Student: The site on this target, a bacterial orphan protein, features a loop phenylalanine with several nanobody side chains gathered around it. Here are the sequences.

Target: MDLYYVNNNSQTTGEHEVHKNGCNFMPSNKAELGMHSTCSSAVQKAKNIYPNVDGCKFCIPNCHTR

Starting nanobody: QVQLQESGGGLVQAGGSLRLSCAASGTILSNYATGWYRQAPGKERELVAGIFKGGSTGYADSVKGRFTISRDNAKNTVYLQMNSLKPEDTAVYYCAVSKNDDFLYERGIDYWGQGTQVTVSS

Predicted starting complex, target first:
């Protein structure tokens, strides 16, 4: 299980990016998503906060859709 | 309106150091996120380092521990200190500014500099 965060600042697309603890590119302004076994679980949790989310290409590429 | 000017590139021997500068006009860099990208001949442009709006920094694995990004708000300038340079670091380096804290991807970049050449000889 890993600790996850979602960036409170949106991307140009309106999406808020999800990161795993230890990401090389961790944003300053973020909300904690808690412990999750998969990035898919964390992304689903982030959808409770923001309607549009995506996974970080660098730390959770399996959940990155762009 | 917004212009970014990179400087500080050049020829350096392996193991050496350079400091790149990205000076901005027409905007205030502390309001935005800034990234450094690089492009070697025949390769795709890649993210090297960035500083988020709130000041946290990030680095690609290939440069972590050797490169340091910083921002001087009084000079409206972002720096990339490059230490322990390797021939693989040879590239044109671009300053990239994102209004949306979205420097990780080229589509999120609103302003690009013209680039500064860094050449690391063996």

How does the binder sit?

Tutor: Numbering each chain sequentially, that is target F25, met by binder L47, F52, F103 and L104. CDR2 follows target N24 to S28, while CDR3 also reaches N7 to T12, E17 and K57. All structures and binding effects here are model predictions, and experiments might disagree.

Student: What does the binder swap G58L do, in CDR2?

Tutor: Predicted binding is much weaker. The glycine lies just within reach of target N24 and F25, and with leucine the model finds no reliable arrangement. There is probably no room for so large a side chain.

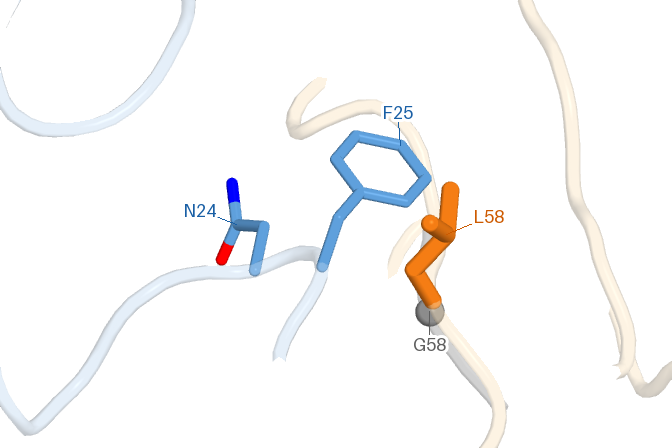
G58L overlaid on the earlier pose near target N24 and F25, with the old side chain gray, the new orange and target residues blue. Throughout, dashed lines are the polar contacts of just the one model drawn; a bond that most other predictions lack is treated as absent in the text.

Student: And N100V, in CDR3?

Tutor: That is expected to hurt badly. The asparagine rests against target Q11 and T12, whereas the valine variant has no dependable pose. A branched, nonpolar side chain may suit this polar loop poorly.

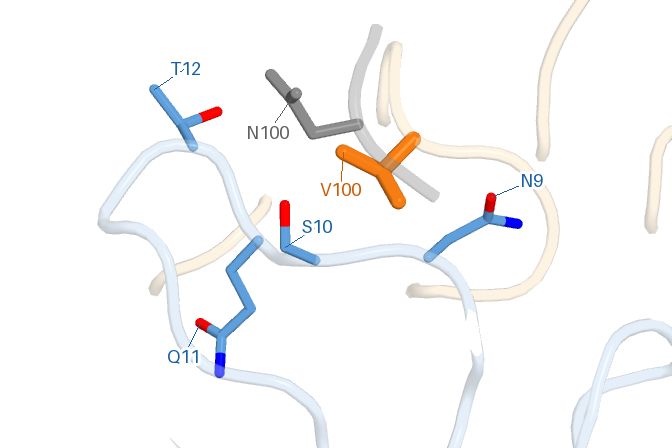
N100V beside target Q11 and T12.

Student: What about Y105L, further along CDR3?

Tutor: The modelled interface deteriorates sharply. Tyrosine hydrogen-bonds to target E17 and the K57 backbone. Leucine still touches K57 and H64 but makes neither bond, and binder D102 loses a bond to target T12. A new salt bridge from binder R107 to target E15 apparently cannot compensate.

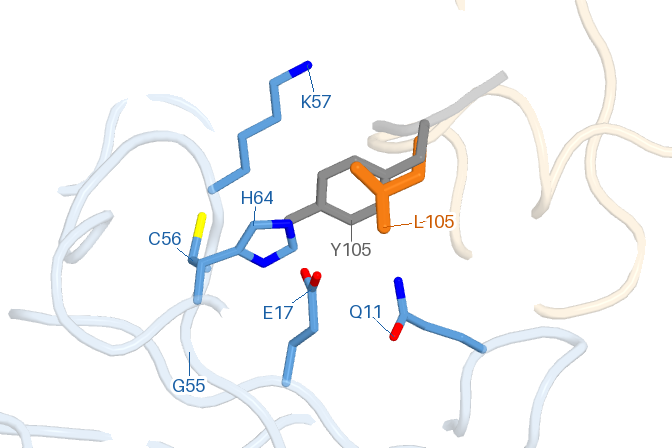
Y105L among target E17, K57 and H64.

Student: How does the CDR3 pair D102N+G108D fare?

Tutor: Predicted binding is stronger, making this the best design so far. D108 takes over the hydrogen bonds that D102 made to the side chain and backbone of target T12, where the glycine hardly reached. N102 now bonds to target N7 and the S10 backbone. Binder N100 and S56 give up some contacts, but the wider polar network plausibly outweighs that. Neither swap can be credited alone.

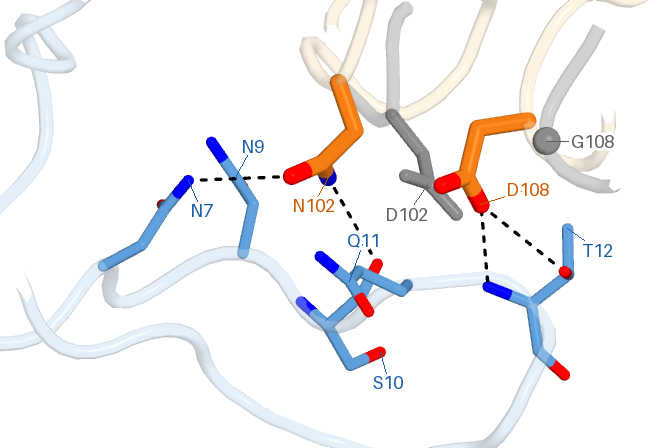
D102N+G108D along target N7, S10, Q11 and T12.

Student: With those carried forward, what does Y105F do?

Tutor: The variant is far less likely to bind, by the model. The ring still lies against target Q11, E17, K57 and H64, but the bonds to E17 and the K57 backbone vanish. Only the hydroxyl is removed, which suggests that those bonds matter greatly.

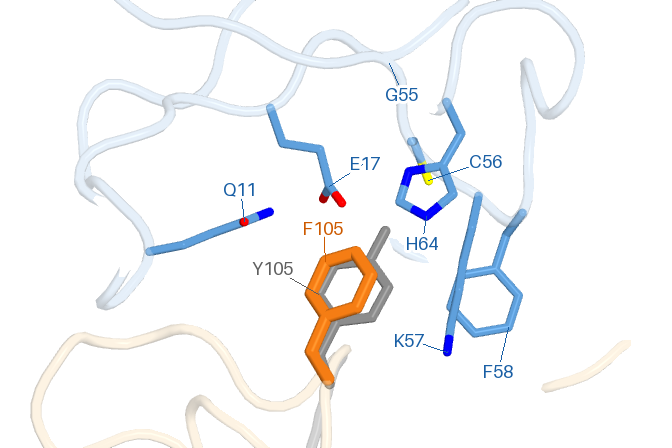
Y105F with target Q11, E17, K57 and H64.

Student: And its neighbor, with L104I?

Tutor: It is expected to hurt. Leucine contacts both target F25 and F58, while isoleucine keeps only F25. The two are equally large, so the branch position probably decides whether the side chain spans both rings.

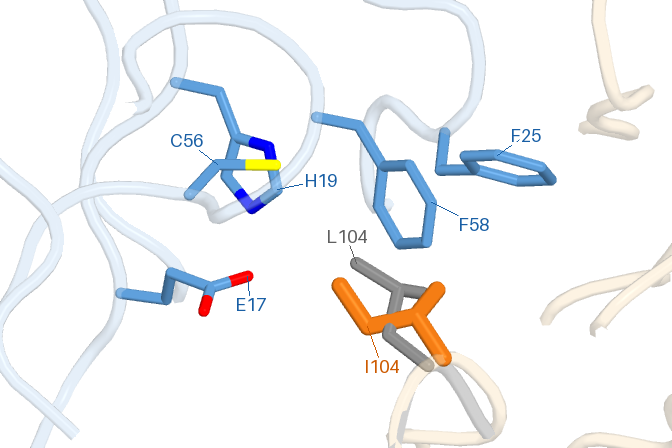
L104I next to target F25 and F58.

Student: Back in CDR2, what about S56N?

Tutor: The modelled interface improves, and N56 joins the best design so far. Serine at this stage bonds only to target S28. The longer asparagine bonds to the backbone of M26 and P27, and its own backbone bonds to S28. An amide seems well matched to this exposed main chain.

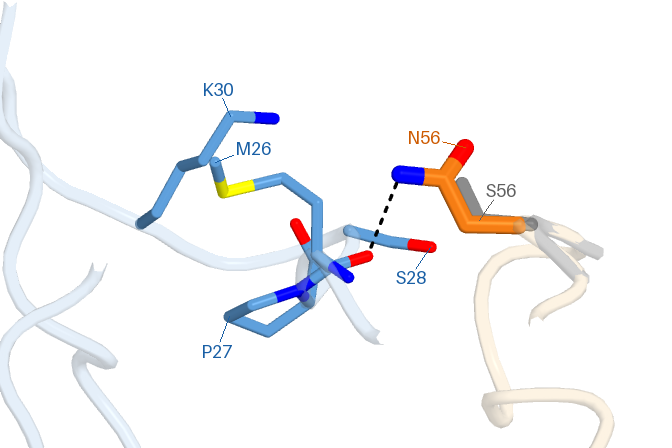
S56N beside target M26, P27 and S28.

Student: What follows from D101N, in CDR3?

Tutor: Much weaker predicted binding. Aspartate hydrogen-bonds to target N9 and nestles against it, while asparagine only grazes it. Binder N56 also loses bonds to target P27 and S28. The shapes are similar, so the carboxylate's charge or its ability to accept bonds is probably important.

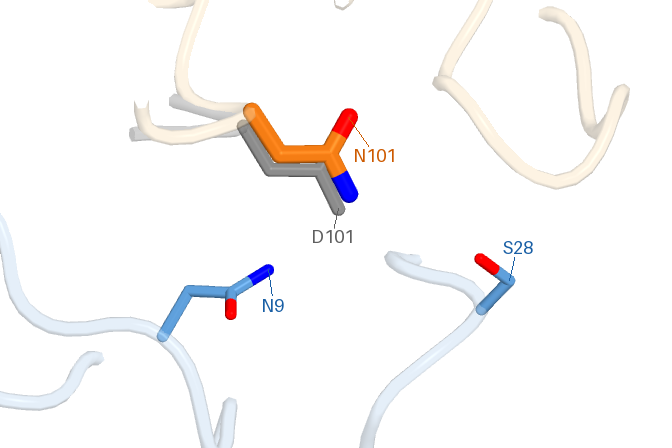
D101N with target N9 and S28.

Student: And F103L+D108S together?

Tutor: By the model, binding becomes far less likely. F103 had rested on target F25, and D108 had bonded to T12. The variant cannot be placed with confidence, and either swap, or both, could be responsible.

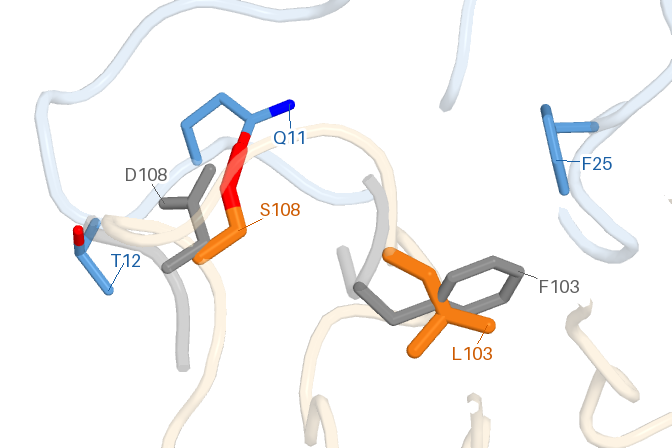
F103L+D108S near target Q11, T12 and F25.

Student: How about Y59F+Y105R, one in CDR2 and one in CDR3?

Tutor: The modelled interface deteriorates. F59 keeps a backbone bond to target N24. R105 finds bonds to target Q11, T13 and the R66 backbone, but abandons E17, K57 and H64. That loss is the likelier cause, although the two swaps are not separated.

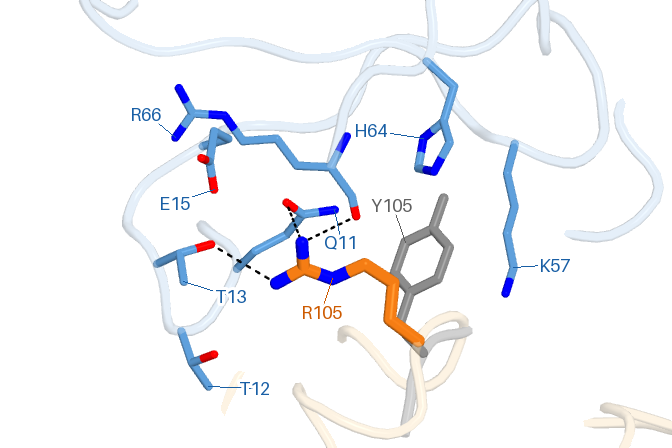
Y105R among target Q11, T13, K57 and R66.

Student: What does N100K do?

Tutor: Predicted binding is weaker. N100 now only brushes target N9, S10 and T12. Lysine settles against Q11, but binder N102 loses its contacts with N7, S10 and Q11. The long side chain may displace a more useful neighbor.

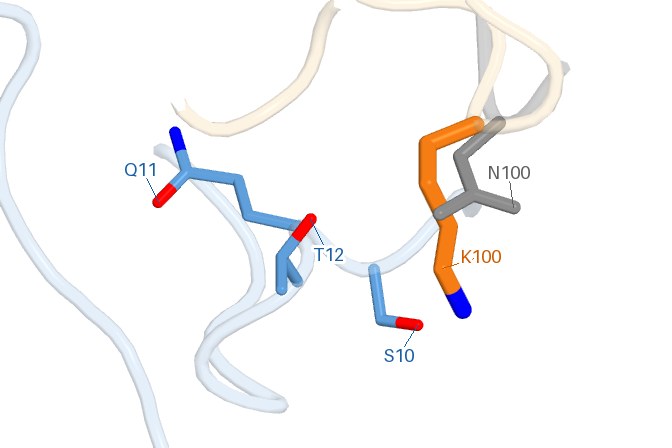
N100K by target S10, Q11 and T12.

Student: And N56Y?

Tutor: Expect it to hurt a great deal. The ring lies against target P27 and S28, but the amide's bonds to the M26 and P27 backbone are gone, as is binder Y59's bond to target N24. Bulk appears to be a poor substitute for those bonds.

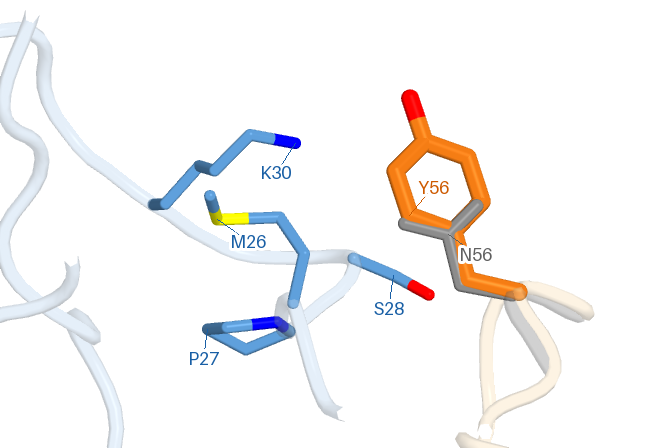
N56Y against target M26, P27 and S28.

Student: What about Y59R?

Tutor: Predicted binding is essentially unchanged, and the best design so far keeps Y59. Arginine loses the backbone bond to target N24 and scarcely reaches N24 or F25, so this position seems to contribute little.

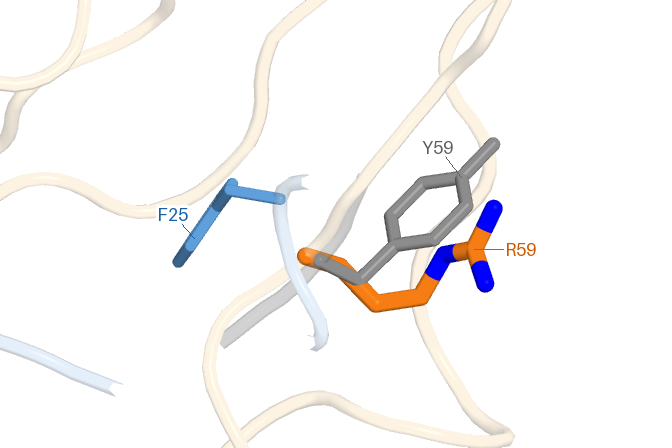
Y59R near target F25.

Student: What happens with F52Y, in CDR2?

Tutor: It is expected to help, and it becomes the best design so far. The ring keeps its contacts with target F25, M26 and P27, while the added hydroxyl bonds to the F25 backbone. The likely benefit is a hydrogen bond gained with no packing sacrificed.

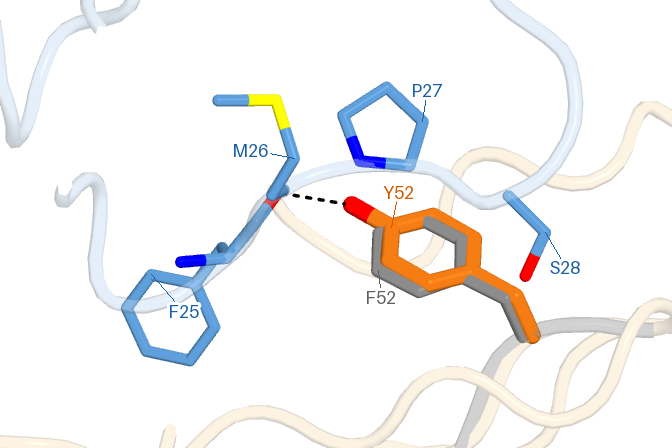
F52Y alongside target F25, M26 and P27.

Student: And Y52R from there?

Tutor: The modelled interface deteriorates severely. Arginine bonds to the backbone of target F25 and M26, but of the ring's packing only P27 remains. Binder N56 also loses its bonds to M26 and P27. Hydrogen bonding alone does not seem enough here.

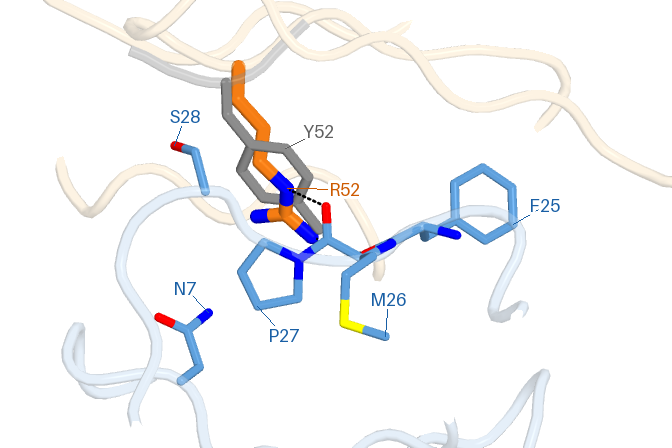
Y52R with target F25, M26 and P27.

Student: What about G54D, nearby in CDR2?

Tutor: That variant is less likely to bind, by the model. Glycine hardly meets target S28, and aspartate bonds to it, as does binder N56. However, Y52 slips off target F25 and N56 off P27. The new bonds may come at the cost of shifting the loop.

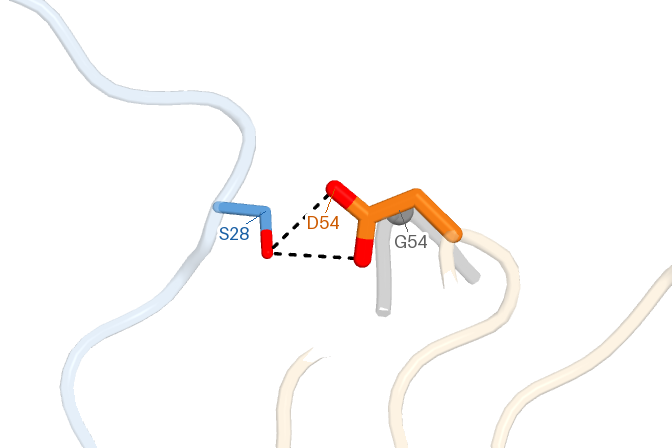
G54D beside target S28.

Student: How does F103Y fare?

Tutor: Predicted binding is far weaker. Phenylalanine sits against target F25, but tyrosine yields no trustworthy pose. The hydroxyl may not fit, though there are no dependable contacts to confirm that.

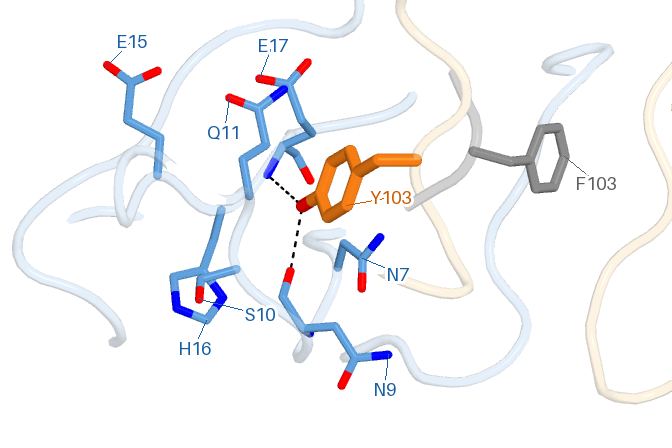
F103Y near target N7, N9, Q11 and E17.

Student: And Y52W?

Tutor: It is expected to hurt. Tryptophan still covers target F25, M26 and P27, but lacks the bond to the F25 backbone, and binder Y59 loses its bond to target N24. This again points to the value of the tyrosine hydroxyl.

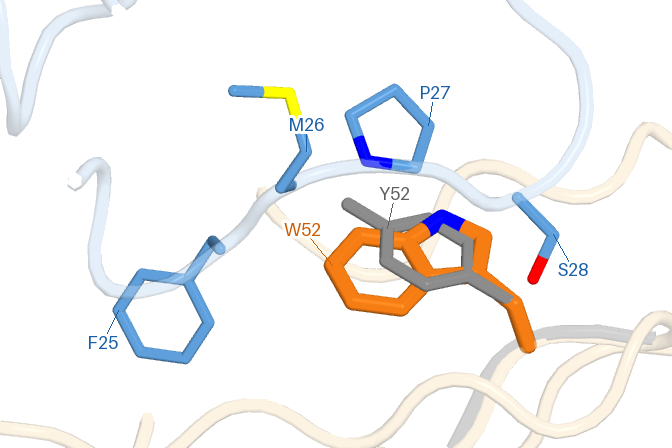
Y52W against target F25, M26 and P27.

Student: What does F103S do?

Tutor: The model makes binding much less likely. Serine removes the ring that met target F25, and no convincing complex emerges. Since tyrosine and the leucine-containing pair also fare badly, the fit seems specific to phenylalanine.

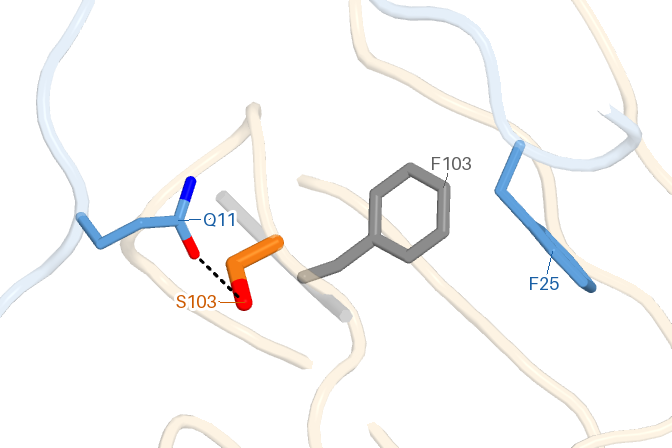
F103S near target Q11 and F25.

Student: Which design is best overall?

Tutor: The one carrying F52Y+S56N+D102N+G108D, whose predicted binding is much stronger than the start's, with a confidently modelled interface.

Final nanobody: QVQLQESGGGLVQAGGSLRLSCAASGTILSNYATGWYRQAPGKERELVAGIYKGGNTGYADSVKGRFTISRDNAKNTVYLQMNSLKPEDTAVYYCAVSKNDNFLYERDIDYWGQGTQVTVSS

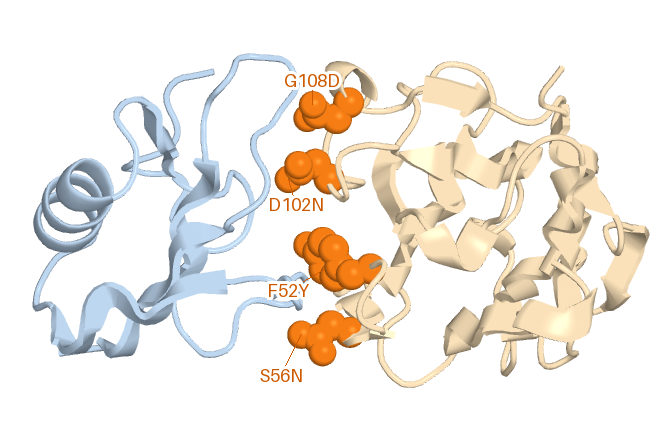
The whole final complex, with the target pale blue, the binder pale orange and the side chains that differ from the start as orange spheres.

Student: So what does this target want from a binder?

Tutor: The predictions favor a closely fitted hydrophobic center bordered by hydrogen bonds. Binder F103 meets target F25, while L104 and framework L47 span target F25 and F58. Tyrosine at binder 52 supplies both packing and a bond to the target backbone, and asparagine at 56 bonds along the same loop. Framework D61 and K64 bond to target N24, though neither is varied here.

In CDR3, the model favors tyrosine at 105, whose hydroxyl reaches target E17 and K57, and aspartate at 101 for target N9. The pair N102 and D108 serves target N7 to T12.

The predictions argue for keeping binder G54, G58 and N100, and against changing the shapes at 103 and 104, removing the hydroxyls at 52 and 105, or putting a ring at 56. They also warn against gaining a contact that costs a neighbor its own.